Interviewer: The binder covers a largely helical surface, mixing hydrophobic patches with glutamates, on a Helicobacter toxin of the death-on-curing family (type II toxin-antitoxin system).

The target is: MIYINIGEVIDIHNEILELTGGLKGINPTSIGYLGSVLEHIKNDDYYPTFESKMAHLFFSCVKFHPFPDGNKRTAVYLCMHFFFINEKEIIDKLEEKLEKLVLDVAEDKISKDELRTIFKNFSIKVNQKYENKNTHNTTAHKRL

The starting 63-residue minibinder is: MTLKERFEIFKKRFEQLNGGDSFFEKLFERILEKYMNTKNDKYLKYFRAYYRFFKRNIKSKFK

Predicted complex (target, then binder):
Amino acid sequence: MIYINIGEVIDIHNEILELTGGLKGINPTSIGYLGSVLEHIKNDDYYPTFESKMAHLFFSCVKFHPFPDGNKRTAVYLCMHFFFINEKEIIDKLEEKLEKLVLDVAEDKISKDELRTIFKNFSIKVNQKYENKNTHNTTAHKRL
Amino acid sequence: MTLKERFEIFKKRFEQLNGGDSFFEKLFERILEKYMNTKNDKYLKYFRAYYRFFKRNIKSKFK
Repeated sequence: MIYINIGEVIDIHNEILELTGGLKGINPTSIGYLGSVLEHIKNDDYYPTFESKMAHLFFSCVKFHPFPDGNKRTAVYLCMHFFFINEKEIIDKLEEKLEKLVLDVAEDKISKDELRTIFKNFSIKVNQKYENKNTHNTTAHKRL
Repeated sequence: MTLKERFEIFKKRFEQLNGGDSFFEKLFERILEKYMNTKNDKYLKYFRAYYRFFKRNIKSKFK
């Protein structure tokens, strides 16, 4: 698993603002909280899956407000980047789905647990693909 | 429009970011290189996702 560090997050945010405009800078306390999140997601005991790590990062970037401006756009970018640096197979139009999802997080419409479930559907795992072929049989499909 | 042509639309804009040491320029170069080396369609999906993200979020100041 390859992780994003806080220096990269700040650089990414600065470049986003150079492109989009908005209030520059960081919120000193909140940026520290995001730095802690970036370290905490490395611990598989608490964040055992890729989607759990990403849900915590995405949710925290929105809710902690580490920047005066551009938190939502930064969260979307960080999520795409986390997929990319870990070589994940992704769905079509990932960026569009993340842009809609980030608004729902900001408006308190989605919990972190719901986020984790949604993110599981944004990645296609090679083992899951081969398992579906091999387990086209019977028992997992019959519940109730 | 080809992937290289799509990249070139943003390249001049990215080259000026961060005093000429742009994270975004390096990102697109890395994605394009991975696609050219592997021909794996996932890198095409990544390129399109990032391209669309920036297209929506960049102020249109290519003049």

How do they meet?

Designer: Binder helices 2 and 3 and the loop before them cover the target around E15, L19, Y77 and F84. All structures and binding effects here are computed, not measured. Each design is compared with its parent, the best design so far.

Interviewer: What does the binder mutation Y46→F do?

Designer: It is predicted to leave binding about the same, so the parent stays. In helix 3, phenylalanine gives up tyrosine's hydrogen bonds to the target backbone but still packs against F83, F84 and I90. The ring may matter more than the hydroxyl.

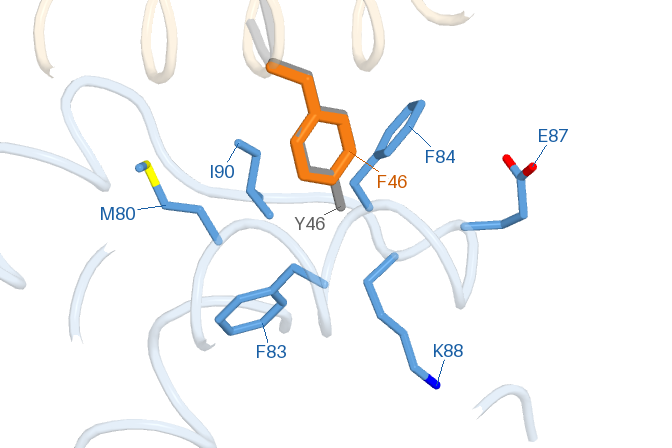
Y46→F beside target F83, F84 and I90, with the old side chain gray, the new one orange and target residues blue. Only one of the repeated predictions is pictured each time, with dashes for its possible hydrogen bonds; the text follows the consensus of the predictions, so the two can differ.

Interviewer: And N18→H + F54→I + R56→H?

Designer: Together they are predicted to diminish binding. Loop position 18 loses its backbone hydrogen bond to target E18. In helix 3, I54 hardly reaches target L19 and leaves Y77, while H56 lacks arginine's salt bridge to target E99. Any of these could contribute.

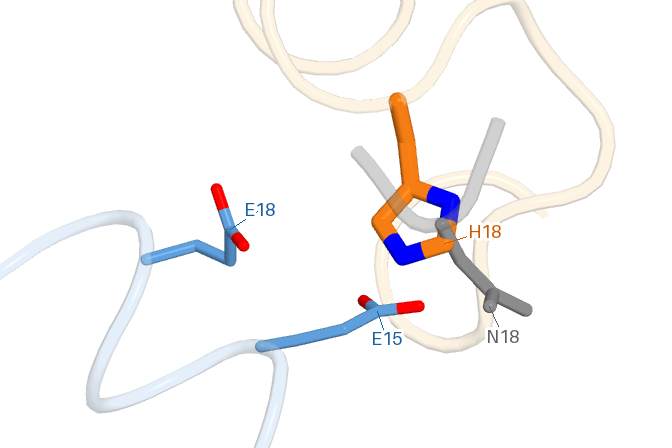
N18→H near target E15 and E18.

Interviewer: How about N57→L?

Designer: That is predicted to boost binding, and it becomes the parent. The asparagine in helix 3 packs only against target R73; leucine also reaches I16 and T20. A nonpolar side chain probably suits this partly hydrophobic patch better than an amide.

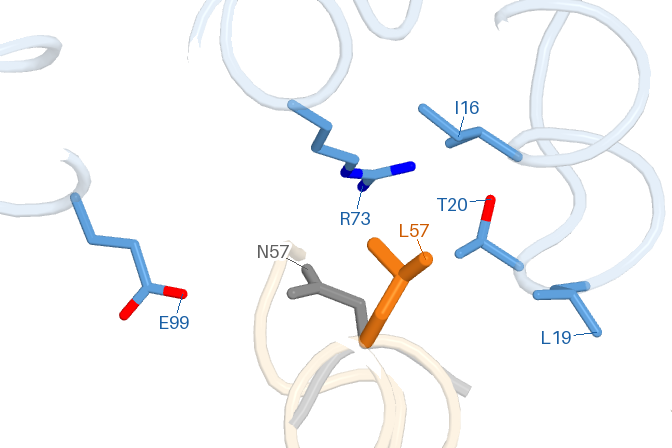
N57→L among target I16, T20 and R73.

Interviewer: What comes of K45→F?

Designer: Predicted binding hardly moves, and the parent stays. This helix 3 position trades a salt bridge to target D92 for packing along I90, I91 and D92. Binder R52 picks up a bridge to D92, perhaps compensating.

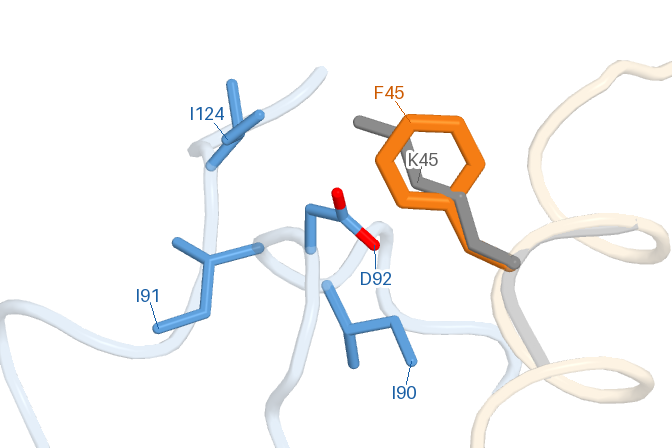
K45→F beside target I90, I91 and D92.

Interviewer: And within D41→P + K45→F + K63→R?

Designer: Again, no real change is predicted. F45 packs as before. Position 41 has no lasting target contact as either residue, and the terminal residue 63 only grazes target R73 either way.

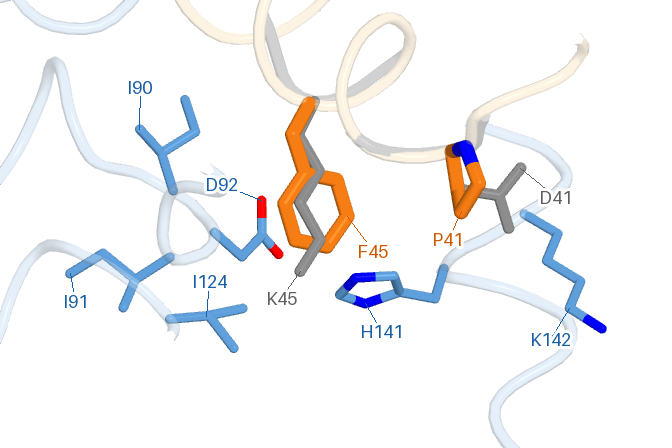
K45→F and D41→P, with target I90, D92 and K142.

Interviewer: What about F23→P + M36→Q + Y46→F?

Designer: The combination is predicted to diminish binding. In helix 2, proline loses phenylalanine's packing on target E8 and, having no backbone NH, the hydrogen bond to E15. Position 36 stays off the interface, and Y46→F alone looks neutral, so proline is the likeliest cause.

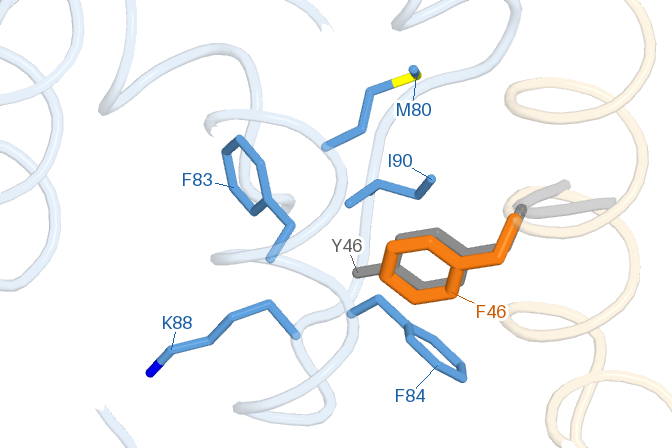
Y46→F with target F83, F84 and I90.

Interviewer: Take F23→M + Y50→N + F54→L.

Designer: Binding is predicted to diminish. M23 keeps the backbone bond to target E15 and packs against D11 and I12. But the smaller N50 and L54 in helix 3 retain only glancing contacts where the rings covered target Y77, M80 and L19. That lost packing may explain it.

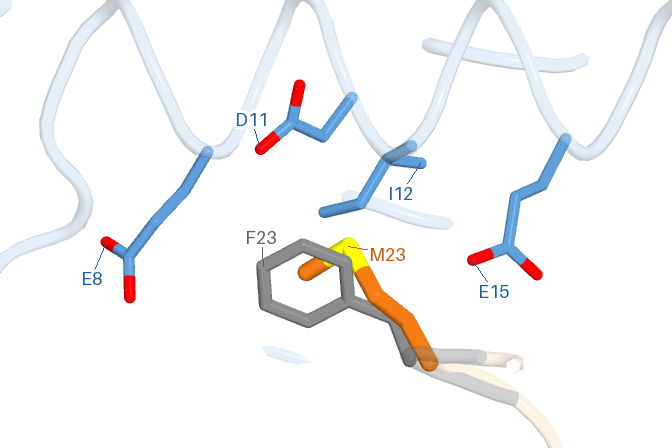
F23→M near target D11, I12 and E15.

Interviewer: And L27→E + K45→F + Y50→E?

Designer: These are predicted to boost binding, and all three pass into the new parent. In helix 2, E27 gives up leucine's contact with target Y77 but hydrogen-bonds to H81 and still touches F84. E50 trades tyrosine's bonds to the target backbone for one to Y77, still packing on Y77 and M80. F45 lies along target I90 to D92. Since K45→F alone looks neutral, the glutamates may help by pairing with polar groups on those target rings, though neither is isolated.

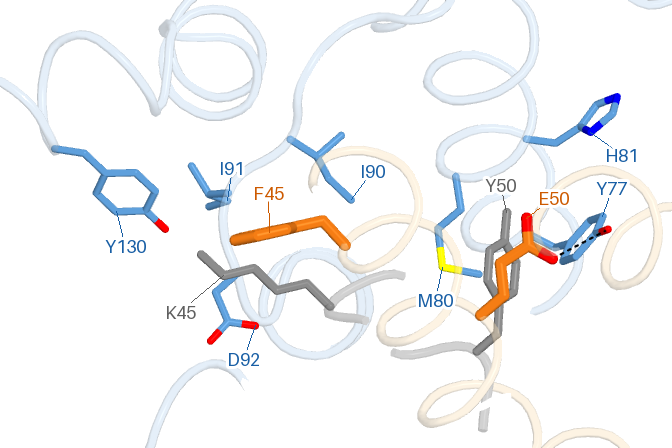
K45→F and Y50→E, with target Y77, M80, H81 and I90.

Interviewer: What happens with E27→M?

Designer: Binding is predicted to hold steady, so E27 stays. Methionine still packs against target H81 but loses the hydrogen bond and the F84 contact. That bond seems dispensable, although binder Y46 regains bonds to the target backbone, which could mask a cost.

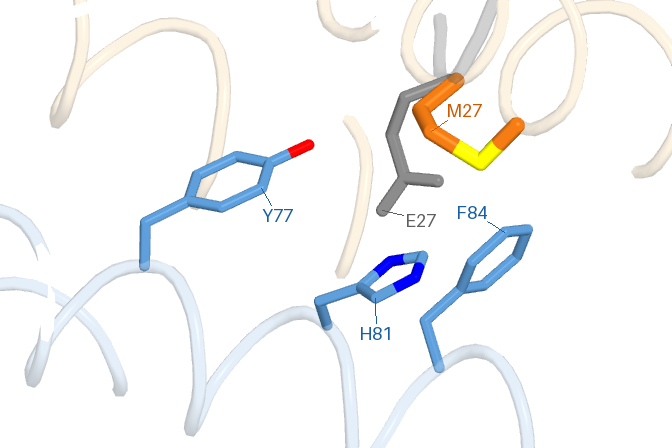
E27→M with target Y77, H81 and F84.

Interviewer: Then G19→M + F24→M + E25→F?

Designer: The prediction is essentially unchanged binding. In the loop, M19 gains contacts with target E15, E18 and L19 just as binder L17 loses them. In helix 2, M24 keeps its backbone bond to target E15 but drops I12 and L19, and position 25 stays uninvolved. Gains and losses may cancel.

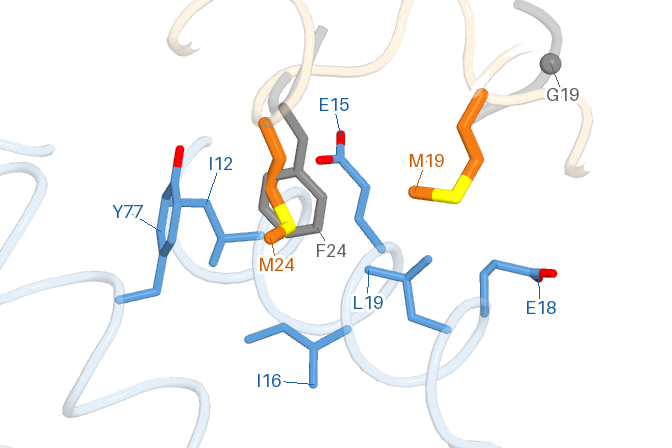
F24→M and G19→M, with target E15, I16, L19 and Y77.

Interviewer: How does F23→P + F24→M + K63→R fare?

Designer: It is predicted to diminish binding. In this parent, F23 touches target E8, I12, Y77 and H81 and bonds to E15 through its backbone; proline touches only D11 and I12. M24 keeps most of phenylalanine's contacts, residue 63 has no steady ones, and binder L17 loses its packing.

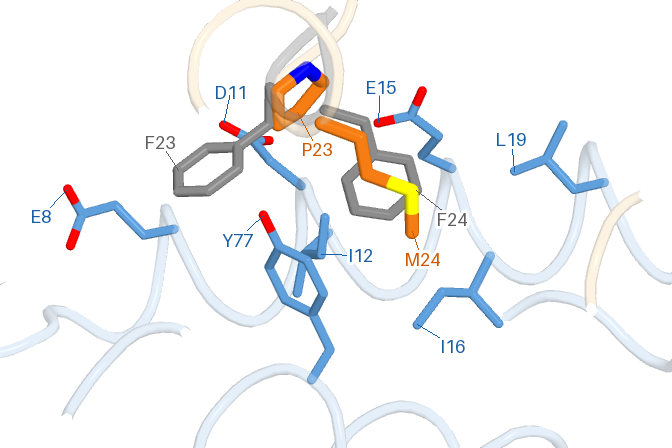
F24→M and F23→P near target I12, E15 and Y77.

Interviewer: And F23→P alone?

Designer: It is predicted to diminish binding sharply, and the binder cannot be placed reliably. Removing both the ring and the backbone NH probably undermines this anchor. The contacts don't explain why proline costs more alone than in combination.

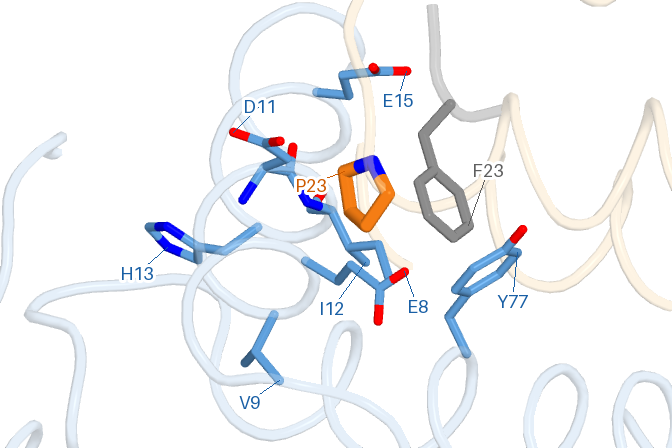
F23→P overlaid on the parent's pose, near target E8, I12 and E15.

Interviewer: What about S22→G + D41→E + K42→Y?

Designer: Predicted binding diminishes steeply, with no dependable model of the complex. In the parent, loop residue S22 hydrogen-bonds to target E15, while D41 and K42 in helix 3 form salt bridges with target K142 and E87. Glycine removes a hydroxyl and tyrosine a charge, but their effects cannot be separated.

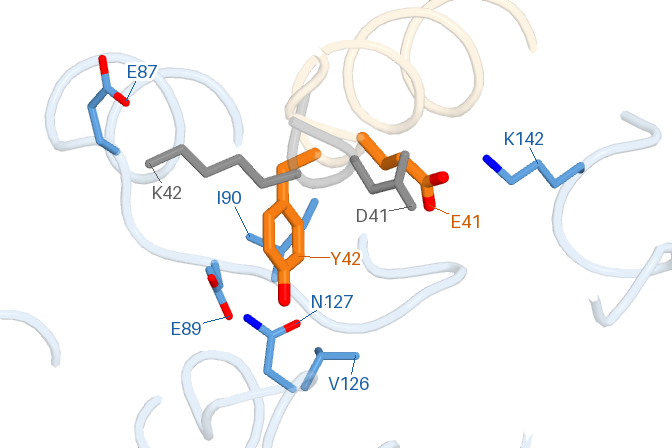
K42→Y and D41→E overlaid on the parent's pose, near target E87, E89 and K142.

Interviewer: And R6→F + Y46→M + R56→L?

Designer: They are predicted to diminish binding greatly, leaving the binder's position uncertain. R6 in helix 1 has no steady target contact. However, methionine removes the ring lying against target F83, F84 and I90, and leucine cannot replace R56's salt bridges to target E95 and E99. Either loss could matter.

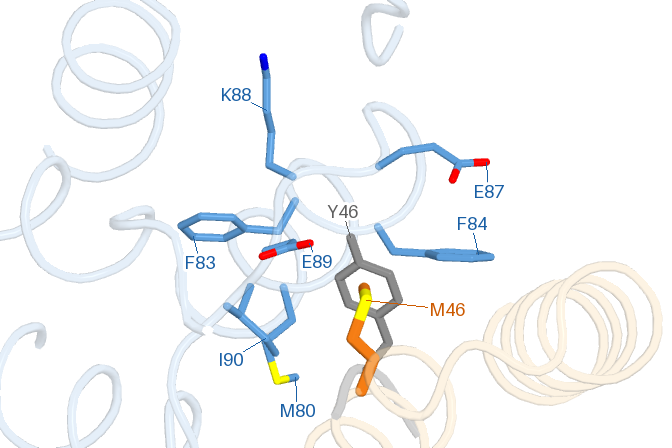
Y46→M overlaid on the parent's pose, among target F83, F84 and I90.

Interviewer: What does K63→R do by itself?

Designer: No appreciable effect on binding is predicted, so lysine stays. The swap preserves the charge, and neither terminal residue holds a contact with the target.

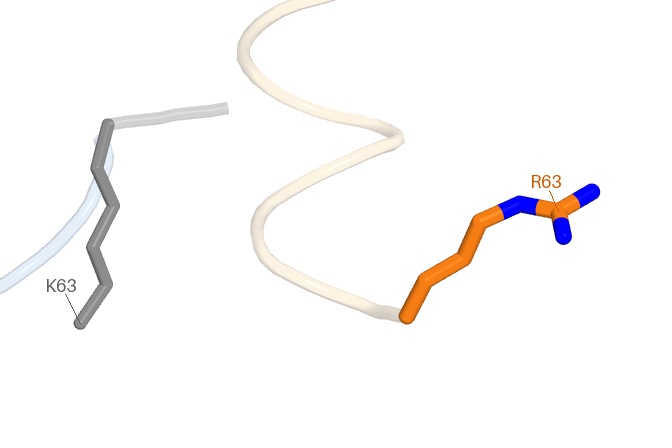
K63→R with the parent overlaid on the new pose and no target residue near enough to draw.

Interviewer: How about R30→D + R48→Y + R56→H?

Designer: This is predicted to diminish binding severely, with no trustworthy placement. The parent's R30 in helix 2 packs on target F84, R48 in helix 3 touches target L144, and R56 pairs with target E95 and E99. Losing these positive charges and adding a negative one plausibly suits an acidic surface poorly.

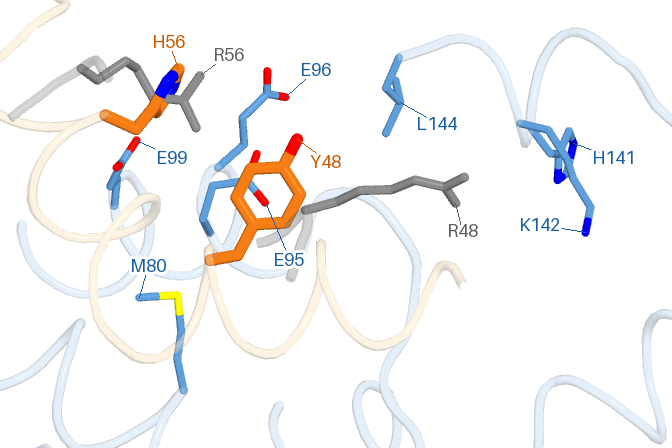
R56→H and R48→Y overlaid on the parent's pose, near target E95, E99 and L144.

Interviewer: Which design comes out best overall?

Designer: The one carrying L27→E + K45→F + Y50→E + N57→L, which is predicted to bind better than the start, with a confidently modelled interface.

Its sequence is: MTLKERFEIFKKRFEQLNGGDSFFEKEFERILEKYMNTKNDKYLFYFRAEYRFFKRLIKSKFK

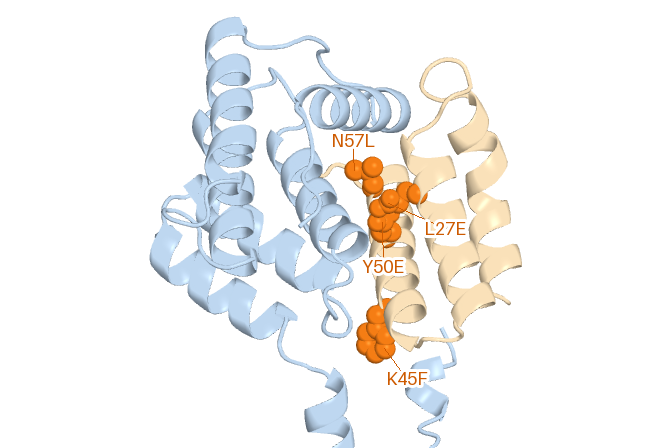
The final complex, with the target pale blue, the binder pale orange and the changed side chains as orange spheres.

Interviewer: So what does this target want from a binder?

Designer: The predictions favor an aromatic core with charged edges. Binder F23 and F24 cover target I12 and Y77 and bond to E15 through their backbones, position 46 suits an aromatic ring against target F83 and F84, and F53 and F54 pack around target Y77. Leucine at 57, by target T20 and R73, is the clearest single gain. Glutamates at 27 and 50, facing target H81 and Y77, are favored as part of a set, while 27 also accepts methionine and 45 takes lysine or phenylalanine.

Above all, the predictions argue against proline at 23. Less certainly, because these mutations come in groups, they discourage shrinking F54, losing the ring at 46, or removing the S22 hydroxyl and the positive charges of K42 and R56, which face the target's glutamates.